The target is a bacterial HTH merR-type domain-containing protein.

Target sequence: MSEYKIKFKIGEFSRLNRVTVKTLRYYEEIGLLVPYETDEWTGYRYYSVEQFQQVNTIIYLKQLGFSLEEIRDLFATGRHTPSLAAIEAKIRQCEGEQKQLQRRYNELNSLAKSLQKEKKMEKVFIKSLPAIIVASHRRIINGYRELFDLCPKIIGPEMERLGCTCPEPGYCYTIEHNKEYNESNIDIEYCESVNEKREDSELIRFKEIPAVPIAVCIKHRGGYETFPQTFAQLFEFVEQNGYKIIDSPRFSYIDGIWNKESEEEWLSEIEIPVSID

Starting minibinder sequence: NDDDDDDDEAVEEAFEILIEMFEKVGDEKVVKRLRKLRKKGSFNKASIDILMLPLVIEYWRKVRKN

All structures and binding outcomes described here were predicted by computation, and none was measured in an assay.

## Round 1: P54I

The replacement P54I, in the binder's third helix, brought a large predicted gain and became the incumbent. Proline had rested against the target's Y224, Y253 and W258, and isoleucine met the same rings. Proline lacks the backbone NH needed for helical hydrogen bonding, so isoleucine may have steadied the helix while offering this aromatic cluster more nonpolar surface.

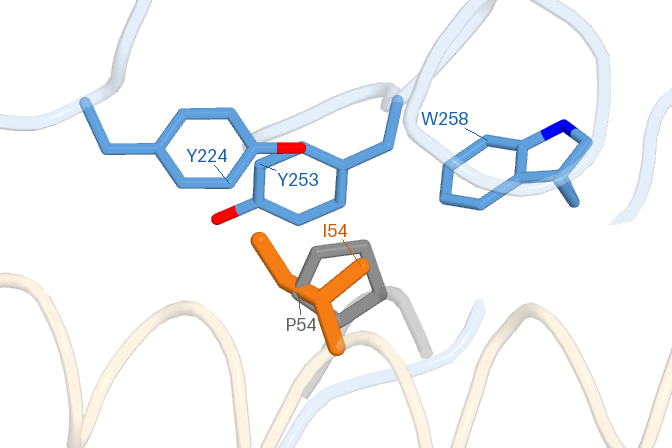
P54I beside the target's Y224, Y253 and W258, with the old side chain gray, the new one orange and target residues blue. Each close-up shows one of several predicted models, with close polar atoms joined by dashes; the description keeps to bonds found in a majority of the models.

## Round 2: L34I, L51I, K62A

Combining L34I in helix 2 with L51I and K62A in helix 3 caused a large predicted loss. Binder L34 had touched the target's I257, L51 had grazed its Y224 and W266, and K62 had no lasting partner. The variant could not be placed reliably on the target, so there were no new contacts to interpret. Isoleucine branches close to the backbone and can fit a helix less easily than leucine, but no single replacement could be blamed.

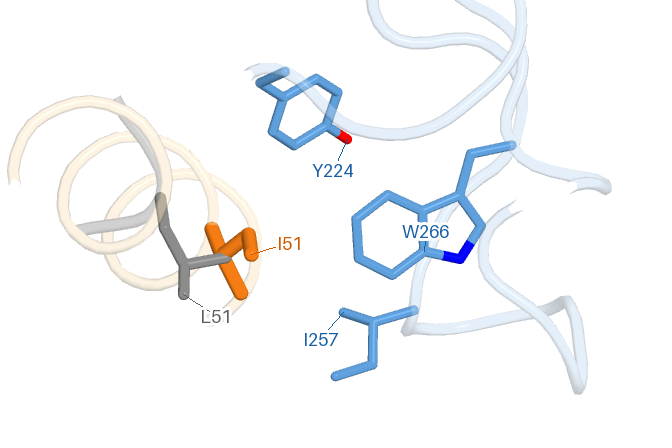
L51I with the target's Y224, I257 and W266.

## Round 3: V56A, E58K

V56A and E58K, both in helix 3, gave a predicted gain and were carried forward. Alanine kept valine's contacts with the target's L147 and F148, suggesting that a small side chain sufficed. Glutamate had lain against target W258, whereas lysine only brushed target C172 and Y253. Meanwhile, binder R61 took over from R64 in a salt bridge to target E192. Neither replacement could be credited alone.

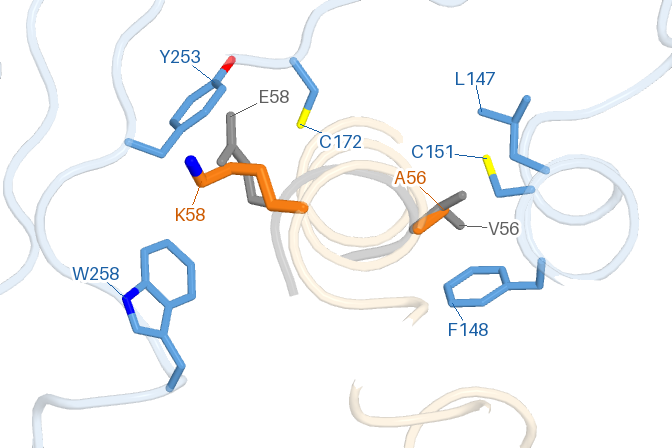
V56A and E58K among the target's L147, F148, C151, C172, Y253 and W258.

## Round 4: M52Q

Predicted binding was essentially unchanged by M52Q in helix 3, and the incumbent stayed. Methionine had contacted the target's R145 and F148. Glutamine, similar in length but polar, held only F148, and binder E13 lost its salt bridge to target R145. In this design those changes carried no evident cost.

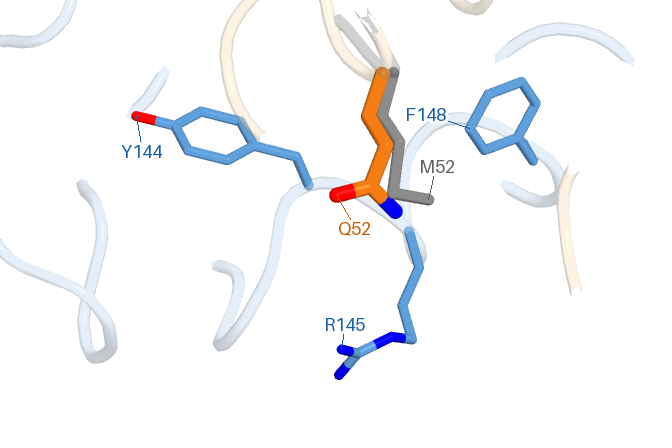
M52Q near the target's Y144, R145 and F148.

## Round 5: M21Q, L34I, D49E

M21Q, L34I and D49E, one in each helix, produced no clear predicted change and were not kept. Binder positions 21 and 34 still touched the target's F148 and I257, respectively. Glutamate at 49 preserved aspartate's contact with target Y144 and hydrogen bond to target Y181. That L34I was tolerated here hinted that round 2's loss involved L51I or K62A, although the surrounding sequence differed.

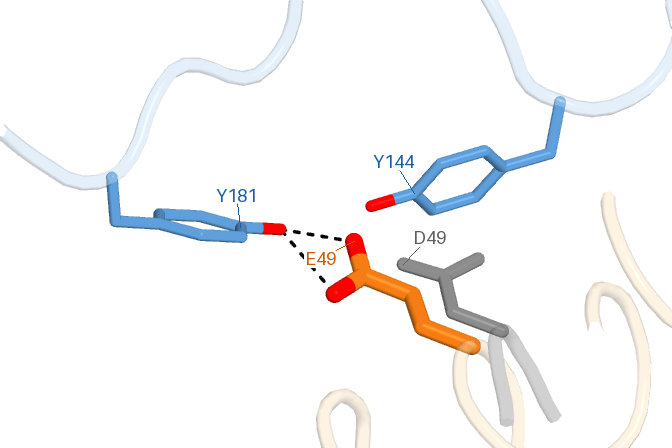
D49E with the target's Y144 and Y181.

## Round 6: L18I

With L18I in helix 1, the prediction stayed level and the incumbent remained. Leucine had sat against the target's F148, which isoleucine scarcely reached. Close packing from this particular position therefore seemed dispensable.

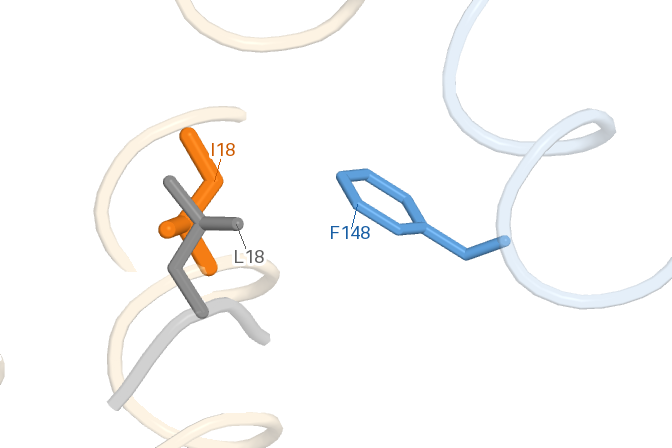
L18I beside the target's F148.

## Round 7: M21R, L55M, I57F

A predicted gain followed M21R in helix 1 with L55M and I57F in helix 3, making this the new incumbent. Arginine kept methionine's contact with the target's F148 and added a salt bridge to its D149, a pairing suited to a long hydrocarbon stem with a charged tip. Methionine at 55 extended leucine's contact with target I257 to include W258. At 57, isoleucine had touched the target's C172, Y173, T174 and Y190, while the larger phenylalanine reached its M159, C166 and E192 instead. Any of the three might have helped.

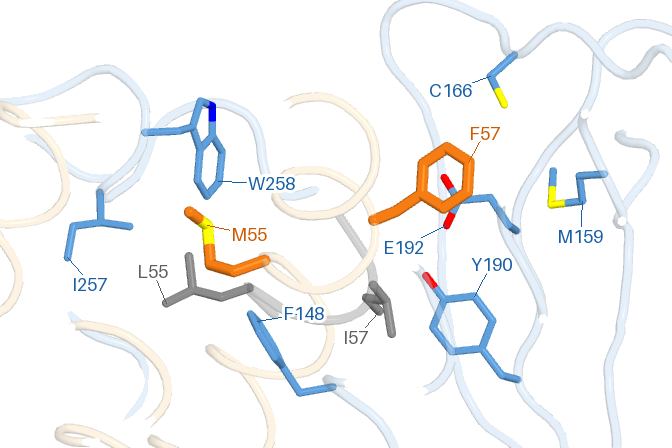
I57F and L55M among the target's F148, M159, C166, Y190, E192, I257 and W258.

## Round 8: D49N, L53S

The helix 3 pair D49N and L53S led to a predicted loss. Asparagine stayed against the target's Y144 but lacked aspartate's charge. Leucine had packed against target T174 and Y190, whereas the small, polar serine only skimmed target Y144 and L147. Binder F57 also left target M159 and C166. Reduced nonpolar packing was a plausible cause, though the replacements were not separated.

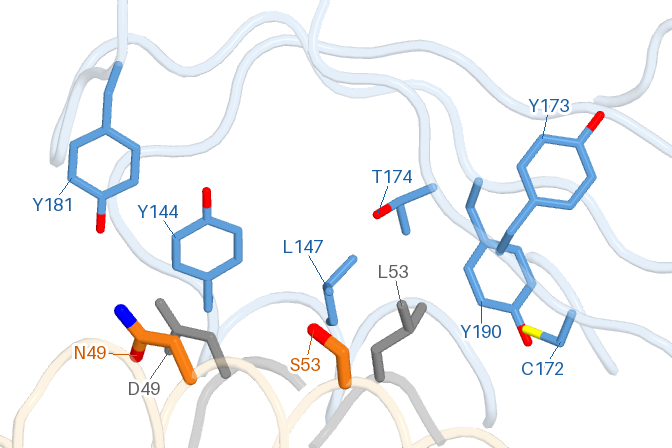
L53S and D49N with the target's Y144, L147, C172, Y173, T174, Y181 and Y190.

## Round 9: M52Q

Applied to the current incumbent, M52Q resulted in a large predicted loss. Glutamine gave up methionine's contacts with the target's R145 and F148 and touched its Y144 instead. Binder F43, L53 and A56 also lost their contacts with target Y224, Y190 and C151, respectively. Since the same replacement was neutral in round 4, the arrangement adopted in round 7 apparently depended more on methionine. A tolerance seen in one design need not transfer to the next.

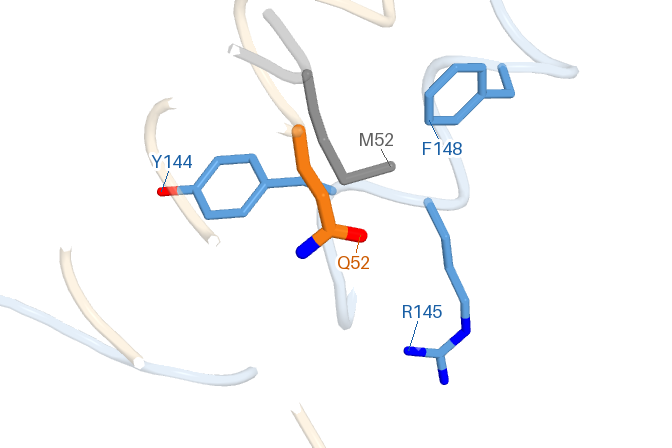
M52Q beside the target's Y144, R145 and F148.

## Round 10: I17V, K45L

I17V in helix 1 and K45L in helix 3 together yielded a predicted loss. Isoleucine had leaned on the target's R145, while the shorter valine made only glancing contact with its F148. Leucine could not reproduce lysine's hydrogen bond to target Y181 and found no stable partner. Either change might have contributed.

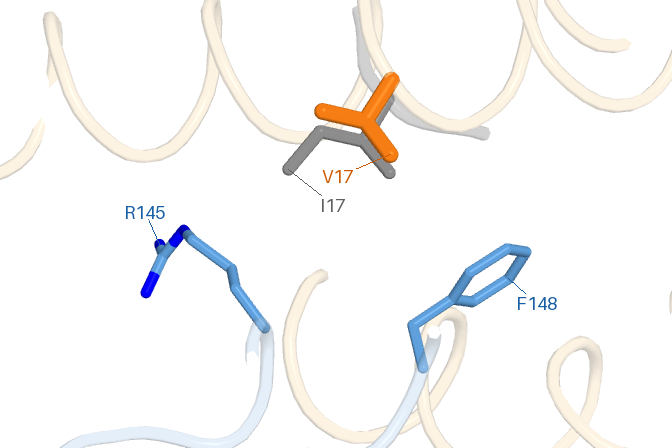
I17V near the target's R145 and F148.

## Round 11: K45L, A46P

The predicted loss was large when K45L was paired with A46P in helix 3. The hydrogen bond to the target's Y181 vanished again, and neither alanine nor proline at 46 made steady contact. The binder shifted, with F43 leaving target Y224 and F57 leaving target M159. Proline may have distorted the helix, but its effect was not isolated.

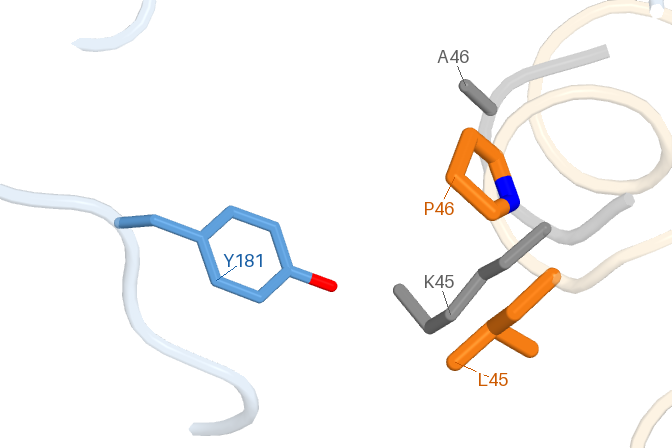
K45L and A46P with the target's Y181.

## Round 12: M52Q, N66Q

M52Q with N66Q, at the binder's C-terminus, also ended in a predicted loss. Position 66 had no consistent partner before or after. Glutamine at 52 retained the target's F148 but traded its R145 for Y144, and binder F43 and A56 lost the same contacts as in round 9. This again pointed to methionine's value in this incumbent, though the contacts did not clearly explain the smaller loss.

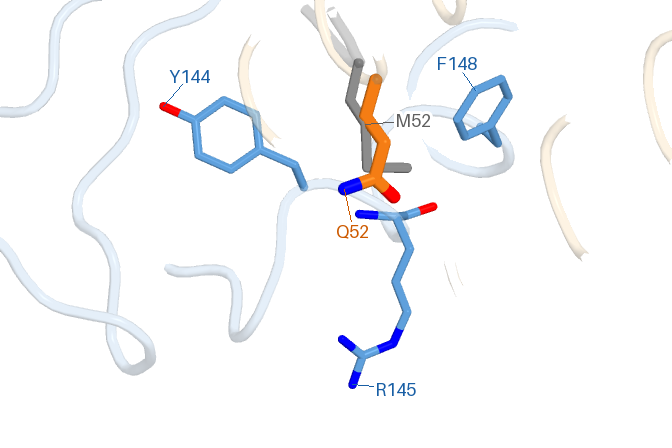
M52Q among the target's Y144, R145 and F148.

## Round 13: I17V

On its own, I17V gave a predicted loss. Valine kept isoleucine's contact with the target's R145 and also touched its F148, so the contacts did not explain the result. Being one carbon smaller, valine may have packed less snugly, which would also fit round 10.

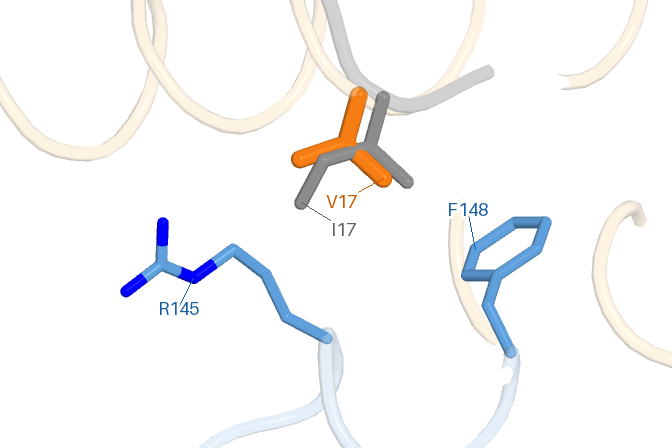
I17V with the target's R145 and F148.

## Round 14: K32R, D49N

K32R in helix 2, combined with D49N, came out as a predicted loss. Arginine formed a salt bridge to the target's E261 where lysine had no steady partner, and asparagine remained against target Y144. As in round 8, binder A56 left target C151, and F57 left target M159 and C166. This recurrence cast suspicion on D49N, although it was never tested alone.

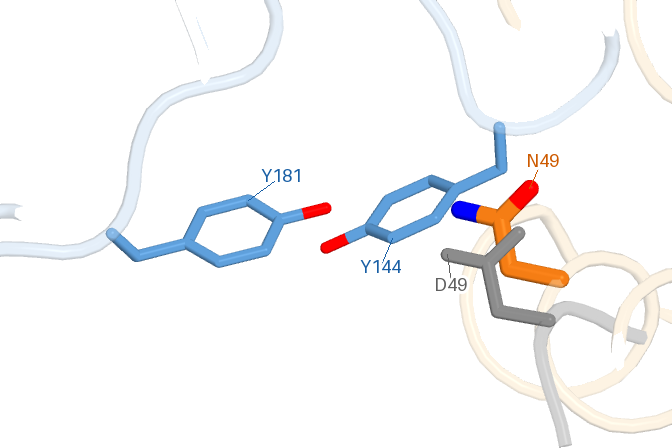
D49N beside the target's Y144 and Y181.

## The resulting design

The round 7 design was the best overall, carrying M21R, P54I, L55M, V56A, I57F and E58K. It showed a large predicted gain over the start and a confidently modelled interface.

Final sequence: NDDDDDDDEAVEEAFEILIERFEKVGDEKVVKRLRKLRKKGSFNKASIDILMLIMAFKYWRKVRKN

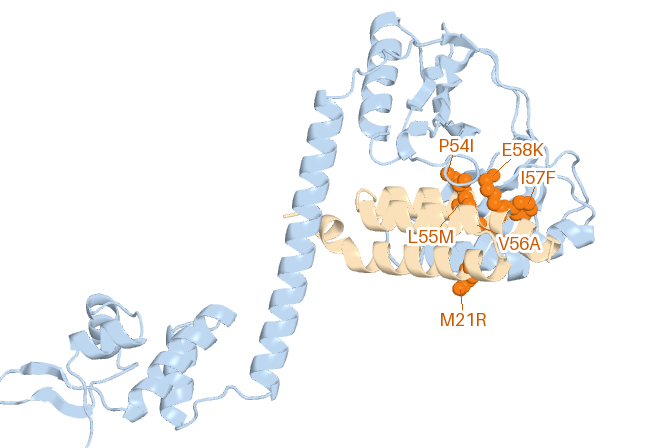
The final complex, with the target pale blue, the binder pale orange and side chains that differ from the start shown as orange spheres.

## What the target wants

The predictions favor a largely nonpolar face on the binder's third helix. The clearest preference was isoleucine over proline at 54, against the target's Y224, Y253 and W258. Binder M52 and I17 were also preferred beside the target's R145 and F148. Evidence from combined replacements supports leucine at 53, methionine at 55, a small residue at 56 and an aromatic ring at 57.

Around that face, the predictions favor a long, positively charged side chain at 21 near target D149, a hydrogen-bond donor at 45 for target Y181, and an acidic residue at 49, although none was tested alone. Binder R33, bonded to the target's backbone around I257, and W60, against target C151 and P152, persisted from the start but were never varied.

In the final design, the predictions argue against glutamine at 52 and valine at 17. More tentatively, they discourage serine at 53, asparagine at 49, leucine at 45, proline at 46, and L51I together with K62A.